User: The target is a phosphorylated carbohydrates phosphatase from Erysipelotrichales: MNNIKLVIFDVDGLILDTESVWQKAWQIVGEDYGIKNLGTTIFLDLIGINGKDVESILHEKLSYISNPLELLTSVKRKGQELLNTKIDIKPGVFELLDFLDQNNIKKAVATATPRQSTFGRLKKLNLWDRFDFVLCGDEVLKRKPNPEIYLNIVKEMNISKDECLILEDSKVGVKAAFNADIPCIMVPDLLLPTKEEEAKTYSIVNNLYDVKKILGDLLSS

The starting minibinder is: NKLELMIEIVEIFPDDAPDYIDDMLEYVKENPEAFTEEIYEQFEAIFAQSKEAAEKFKKFLEENQ

Computed backbone of the complex, before any changes:
Amino acid sequence: MNNIKLVIFDVDGLILDTESVWQKAWQIVGEDYGIKNLGTTIFLDLIGINGKDVESILHEKLSYISNPLELLTSVKRKGQELLNTKIDIKPGVFELLDFLDQNNIKKAVATATPRQSTFGRLKKLNLWDRFDFVLCGDEVLKRKPNPEIYLNIVKEMNISKDECLILEDSKVGVKAAFNADIPCIMVPDLLLPTKEEEAKTYSIVNNLYDVKKILGDLLSS
Amino acid sequence: NKLELMIEIVEIFPDDAPDYIDDMLEYVKENPEAFTEEIYEQFEAIFAQSKEAAEKFKKFLEENQ
């Protein structure tokens, strides 16, 4: 991994602290339903799992609940309400973007979120114009861990895979990067990485400041 | 009802559409009276924000109309 010309960013859990908002939504609904661990152990087991699989897991873990679809709908409604209120930017985002600008490294976004929401959130936070290209969930056929979103960015930007670096917070995102055969640094959000992520990434670091340091070291060599 | 809950989930999170579309289409196939003009318009709206779901919905309409 050298001669990096493009850094591709995920959004949720990497740029934006959206998982904390979701965790709060699960906690609130858990209190409403009398389920103590809904916003804790259950929520953490569900991170990165697709919507219908979540319903099946809720049915399995909470066999006494008569309508897990209603529970899931309540959580999603609450989460959307909270997301419309405030979303915090993860530490080190602006510092890394400034560093990339200073070194003439292009920046792209690969997000599962639809374009309209992505634009609204990133524009409000003064982040939208910092990226040279943005590809959103409604613009690809297959979701992560399918590599489509990353492969489409590489094609559009006309940059070699080995000159790209993917930044991800999630296990499914790391898997998508691995399936794309593009180098990845993982910056875990709420879930601890396993041996699988260690094997599939260039590095696992604590925050975006660590990413900046790695890129600085590579550029100096 | 189940259909209304699935519609609401996908309205909030269009990326979840591929997870629910088969169940939604099976529901209306088994309950043709539920596939009103209003429901058709809701399906068009929610599936349009997911390429996978939009393609599957188009194929459903071709095969069942």
């Amino acid at each position: 991994m050298n001669n990096i010309k493009l850094v591709i960013f995920d959004v949720d859990g990497l740029i934006l602290d959206t998982e904390s908002v979701w965790q709060k939504a699960w906690q609130i609904v858990g209190e409403d339903y009398g389920i103590k661990n809904l916003g804790t152990t259950i929520f953490l087991d569900l991170i990165g799992i697709n919507g219908k699989d979540v319903e099946s897991i809720l049915h399995e873990k909470l066999s006494y609940i008569s309508n897990p679809l209603e529970l899931l709908t309540s959580v999603k409604r609450k989460g959307q309400e909270l997301l419309n209120t405030k979303i915090d930017i993860k530490p080190g985002v602006f510092e890394l973007l400034d560093f990339l600008d200073q070194n003439n490294i292009k920046k792209a976004v690969a997000t599962a979120t639809p374009r309209q929401s992505t634009f609204g959130r990133l524009k409000k936070l003064n982040l939208w114009d910092r990226f040279d290209f943005v590809l959103c969930g409604d613009e690809v056929l297959k979701r992560k861990p399918n590599p489509e979103i990353y492969l489409n960015i590489v094609k559009e930007m006309n940059i070699s895979k080995d000159e790209c670096l993917i930044l991800e917070d999630s296990k499914v995102g790391v898997k998508a990067a691995f399936n794309a055969d593009i180098p990845c640094i993982m910056v875990p959000d709420l879930l601890l990485p396993t041996k699988e992520e260690e094997a599939k990434t260039y590095s696992i670091v604590n925050n975006l400041y660590d990413v900046k340091k790695i890129l600085g070291d590579l550029l100096s060599s | 009802n189940k259909l209304e809950l699935m519609i609401e989930i996908v309205e909030i999170f269009p990326d979840d559409a591929p997870d629910y579309i088969d169940d939604m289409l099976e529901y209306v196939k088994e309950n043709p009276e539920a596939f009103t003009e209003e429901i058709y318009e809701q399906f068009e709206a929610i599936f349009a924000q997911s390429k996978e779901a939009a393609e599957k919905f188009k194929k459903f309409l071709e095969e069942n109309q």

Where does it sit?

Reply: Its first two helices lie across the target's helical surface from Leu69 to Gln80 and around Gly51, while its fourth reaches target residues 139 to 141. All structures and binding changes here are computed from modelled interfaces, not measured. Each mutant is compared with the reference, the best design so far.

User: What happens with Leu5 to Asn and Ile12 to Glu in the binder's first helix?

Reply: Leu5 rests on target Leu69, Glu70 and Thr73, and Ile12 on Lys76, Arg77 and Gln80. The pair is predicted to be harmful. No reliable pose emerges, perhaps because polar groups replace hydrophobic packing.

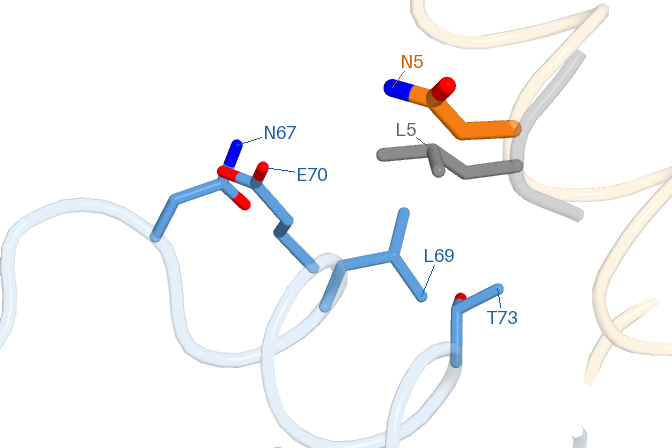
Leu5 to Asn, overlaid on the reference pose near target Leu69, Glu70 and Thr73, with the old side chain gray, the new orange and target residues blue. Each close-up shows one of several predicted models, with close polar atoms joined by dashes; the text goes by what most predictions agree on, which may be fewer bonds.

User: And Lys2 to Arg with Asp19 to Thr?

Reply: Lys2 touches target Leu69. Asp19, in the second helix, meets target Asn50, hydrogen-bonds to Gly51's backbone and pairs with Arg143. Predicted affinity rises sharply, making this the reference. Arg2 keeps Leu69 and adds a salt bridge to target Glu55, while Thr19 lies against Gly51 and Lys52. The new bridge may outweigh the lost one, but neither substitution is tested alone.

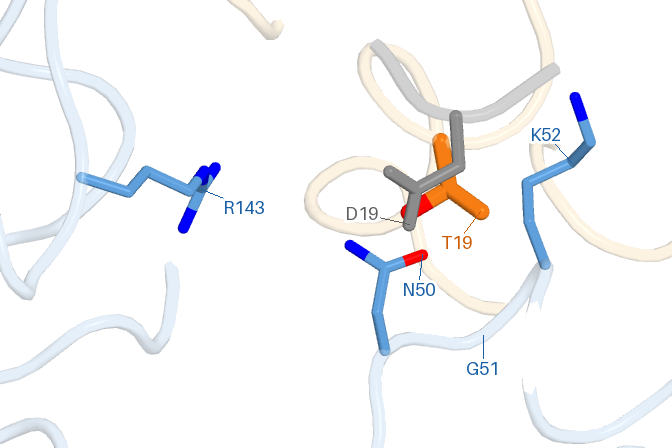
Asp19 to Thr beside target Asn50, Gly51, Lys52 and Arg143.

User: What about Ile12 to Tyr, Asp16 to Tyr and Lys51 to Arg?

Reply: Ile12 contacts target Arg77 and Gln80, and Asp16 pairs with Lys76. Binder Lys51, in the fourth helix, hydrogen-bonds to target Glu139's backbone and lies along Val140 and Leu141. The mutant is much less likely to bind, by the model, and its placement is uncertain. Added bulk and the loss of Asp16's charge are plausible causes.

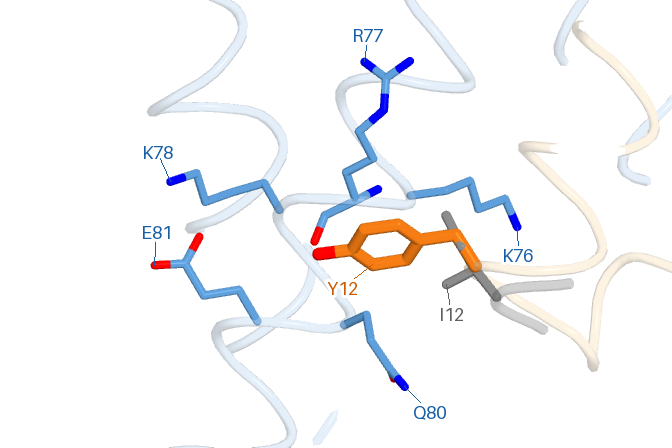
Ile12 to Tyr, overlaid on the reference pose near target Lys76, Arg77 and Gln80.

User: Suppose Asp15 goes to Tyr, Pro18 to Gln and Glu52 to Val?

Reply: All three only graze the target: Asp15 at Ala112, Pro114 and Arg143, Pro18 at Arg143, and Glu52 at Leu141. Together the substitutions are predicted to impair binding severely. Tyr15 hydrogen-bonds to target Leu46 and Arg143, Gln18 meets Arg143, and Val52 meets Leu141. However, the binder shifts, and its Arg2 and Leu5 lose packing, which may cost more than those gains.

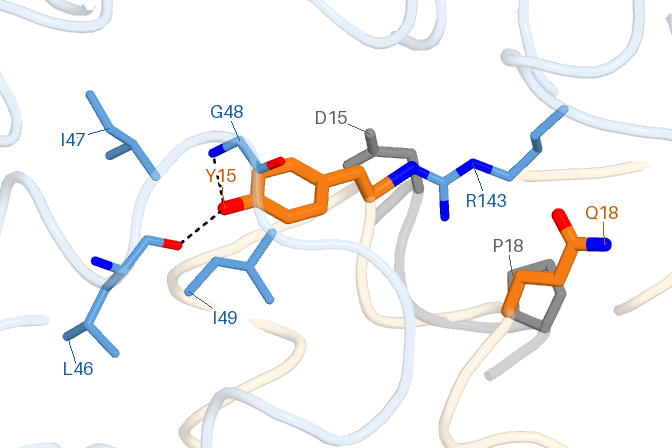
Asp15 to Tyr and Pro18 to Gln near target Leu46 and Arg143, with the old binder overlaid on the new pose.

User: How about Leu5 to Thr with Lys51 to Tyr?

Reply: Leu5 covers the target's Leu69 patch, and Lys51 holds the Glu139 backbone. Predicted affinity falls steeply. The model finds no convincing arrangement, possibly because two separate footholds change at once.

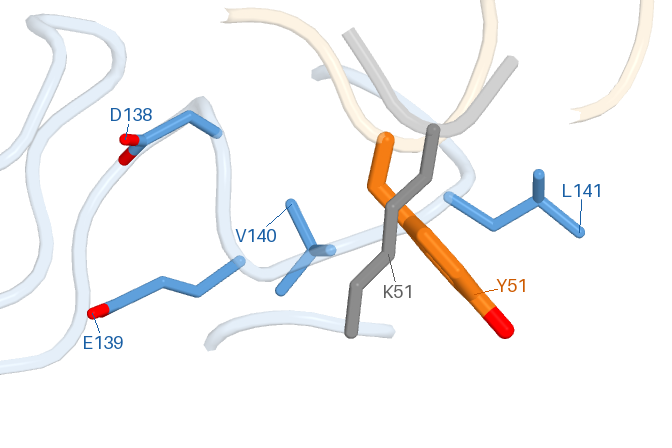
Lys51 to Tyr beside target Glu139, Val140 and Leu141.

User: And Arg2 to Gln, Phe13 to Ile and Lys51 to Glu?

Reply: Arg2 pairs with target Glu55 and Lys51 grips Glu139, while Phe13, in a loop, nestles against Trp22, Lys76, Gln80 and Leu83. This mutant is less likely to bind, by the model. Gln2 trades the salt bridge for a hydrogen bond to target Asn67, Ile13 reaches only Trp22 and Lys76, and Glu51 makes no lasting contact. Any of these losses could contribute.

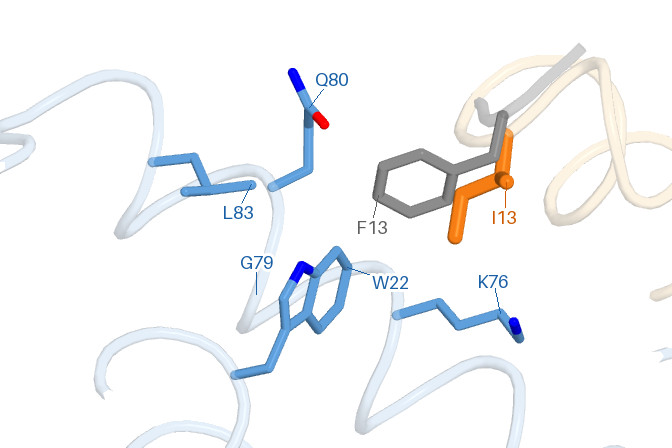
Phe13 to Ile among target Trp22, Lys76, Gln80 and Leu83.

User: What do Leu5 to Phe, Phe13 to Leu and Tyr20 to Lys do?

Reply: Leu5 sits by target Leu69 and Phe13 by Trp22, while Tyr20 brushes Gly51, Leu69 and Leu72. The combination is predicted to be very harmful, and its pose is unresolved. Positions 5 and 13 stay hydrophobic, so shape may matter, though Lys20 also adds positive charge near target Lys52.

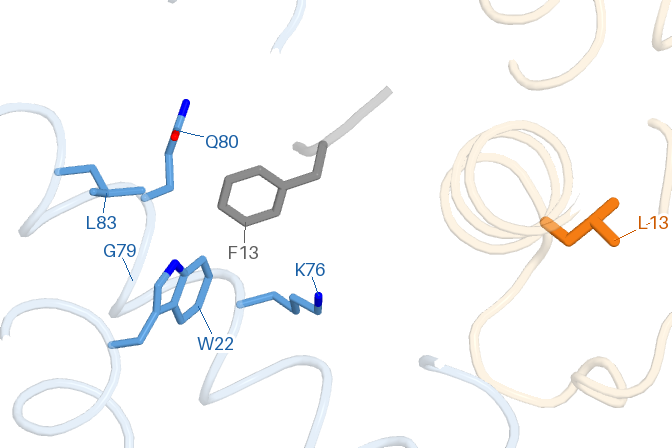
Phe13 to Leu, overlaid on the reference pose near target Trp22, Lys76 and Leu83.

User: What about Arg2 to Lys with Ile9 to Leu?

Reply: Arg2 contacts target Glu55 and Leu69, and Ile9 presses on Thr73 and Lys76. Predicted affinity falls a long way, with no dependable pose. Since the starting design accommodates Lys2, Ile9's branching may matter, but the effects cannot be separated.

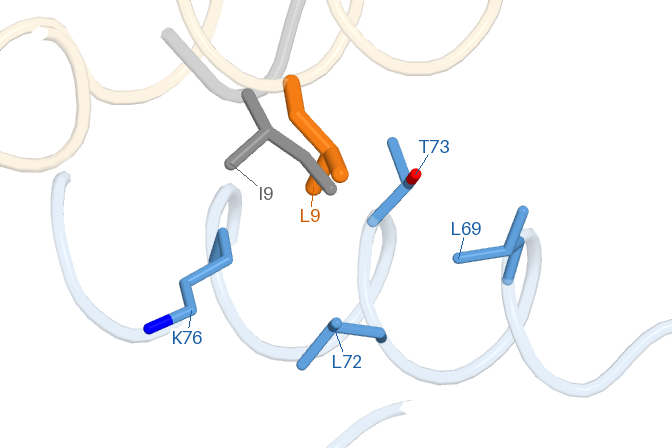
Ile9 to Leu beside target Leu69, Leu72, Thr73 and Lys76.

User: And Asp15 to Leu, Tyr20 to Phe and Gln49 to Arg?

Reply: Each touches lightly: Asp15 near target Pro114, Tyr20 near Gly51, and Gln49, in a loop, at Asp138. The set is predicted to impair binding greatly. Leu15 gains packing on target Ala112 and Gly137, and Phe20 on Gly51, Lys52 and Leu69, while Arg49 remains marginal. Binder Ile9 slips off Lys76 and Phe13 off Gln80 and Leu83, suggesting a poorer central fit.

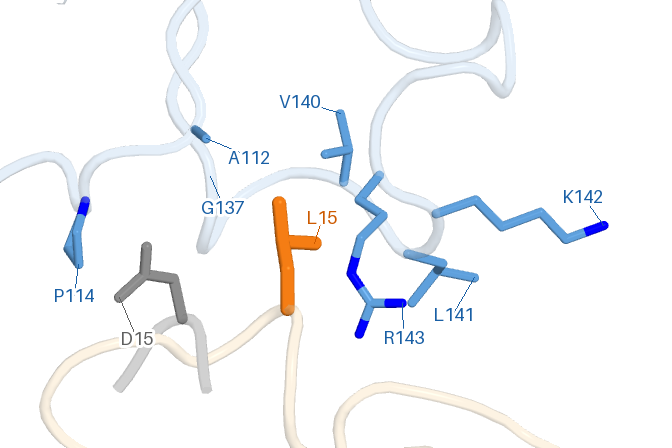
Asp15 to Leu near target Ala112, Gly137 and Arg143.

User: How does Leu5 to Lys with Thr19 to Asp fare?

Reply: Leu5 lies on target Leu69, Glu70 and Thr73, and Thr19 on Gly51 and Lys52. By the model, binding is far less likely, and the binder cannot be placed reliably. Asp19 fits in the starting design, so suspicion leans toward the charged Lys5.

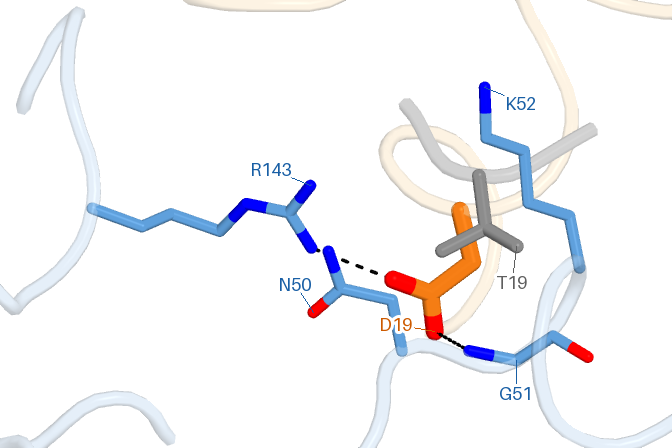
Thr19 to Asp beside target Asn50, Gly51, Lys52 and Arg143.

User: What of Arg2 to Asp with Asp15 to Leu?

Reply: Arg2 bridges to target Glu55, and Asp15 skims the Pro114 loop. Predicted affinity falls. Asp2 hydrogen-bonds to target Asn67, and Leu15 meets Pro114, Gly137 and Asp138. These apparently do not offset losing the bridge, along with binder Phe13's contact with Leu83 and Lys51's with Val140.

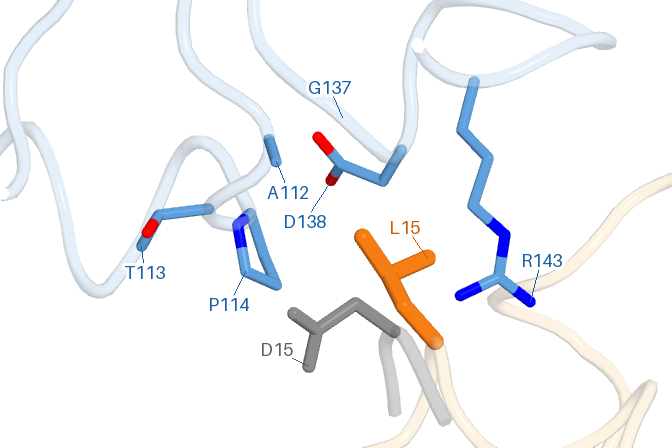
Asp15 to Leu near target Pro114, Gly137 and Asp138.

User: And the binder's Ile12 to Gln, Lys51 to Tyr and Glu55 to Tyr?

Reply: Ile12 leans on target Arg77 and Gln80, Lys51 spans Glu139 to Leu141, and binder Glu55 just reaches Leu141. The trio is predicted to be highly harmful. Without a trustworthy pose, the contacts offer no explanation.

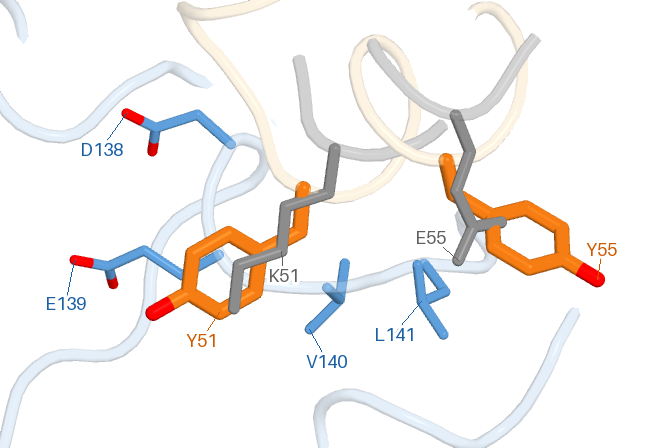
Lys51 to Tyr and Glu55 to Tyr near target Glu139, Val140 and Leu141.

User: What happens with Ile12 to Phe and Glu44 to Gly?

Reply: Ile12 touches target Arg77 and Gln80, whereas Glu44, in the third helix, has no persistent target contact. Predicted affinity falls sharply. Phe12 keeps only Gln80, although binder Thr19 gains a hydrogen bond to Arg143 and Glu52 settles onto Leu141. The ring may fit poorly, or glycine may destabilize its helix.

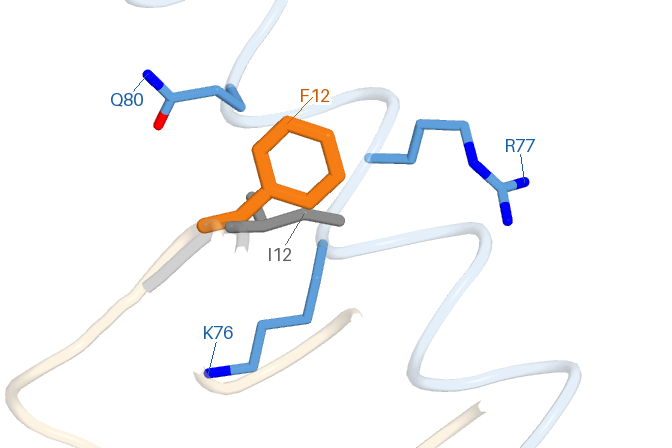
Ile12 to Phe beside target Lys76, Arg77 and Gln80.

User: How about Asp15 to Glu, Thr19 to Asp and Asp23 to Glu?

Reply: Along the second helix, Asp15 grazes target Pro114, Thr19 touches Gly51 and Lys52, and Asp23 pairs with Lys52. The mutant is predicted to improve binding greatly and becomes the reference. Glu15 rests on Pro114, Asp19 regains the Gly51 hydrogen bond and Arg143 salt bridge, and Glu23 keeps the Lys52 pairing. Acids probably suit these basic neighbors, and glutamate generally favors helices more than aspartate does, but no single substitution can take the credit.

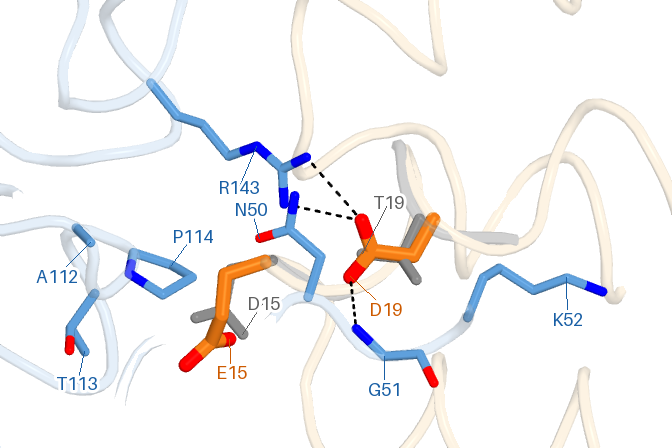
Thr19 to Asp and Asp15 to Glu near target Gly51, Pro114 and Arg143.

User: And Phe13 to Ile with Glu23 to Tyr?

Reply: Phe13 contacts target Trp22, Lys76, Gln80 and Leu83, and Glu23 pairs with Lys52. This mutant is far less likely to bind, by the model, and has no settled pose. Losing both the ring and a salt bridge may be too much.

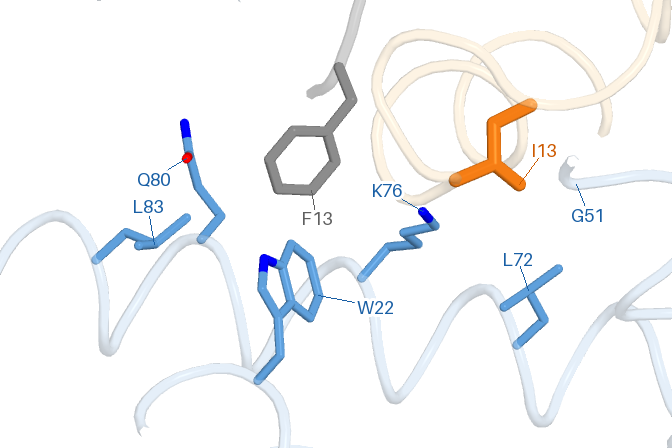
Phe13 to Ile, overlaid on the reference pose near target Trp22, Lys76, Gln80 and Leu83.

User: Which design comes out best overall?

Reply: The one carrying Lys2 to Arg, Asp15 to Glu and Asp23 to Glu, with Asp19 restored: NRLELMIEIVEIFPEDAPDYIDEMLEYVKENPEAFTEEIYEQFEAIFAQSKEAAEKFKKFLEENQ

It is predicted to bind far better than the start, with a confidently modelled interface.

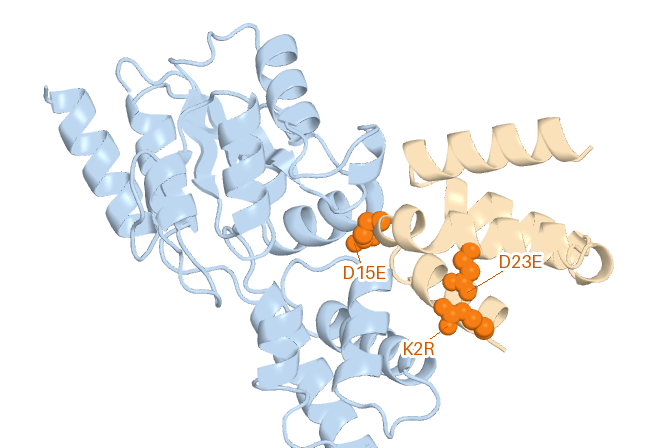
The final complex, with the target pale blue, the binder pale orange and side chains that differ from the start as orange spheres.

User: What does this target want from a binder?

Reply: The predictions favor a hydrophobic strip of binder Leu5, Ile9 and Ile12 along the target's Leu69 to Gln80 helix, with the ring of Phe13 against Trp22 and Leu83. Around it they favor complementary charges: binder Arg2 with target Glu55, Glu8 with Arg77, Asp16 with Lys76, Asp19 with Arg143, and Glu23 with Lys52. Binder Glu15 suits the Pro114 edge and Lys51 the Glu139 backbone, while position 19 also accepts threonine.

They argue against polar or aromatic replacements at binder positions 5 and 12, aliphatic ones at 13, replacing Lys51, and gaining edge contacts at the expense of central packing. Because every mutant combines substitutions, these preferences remain inferences.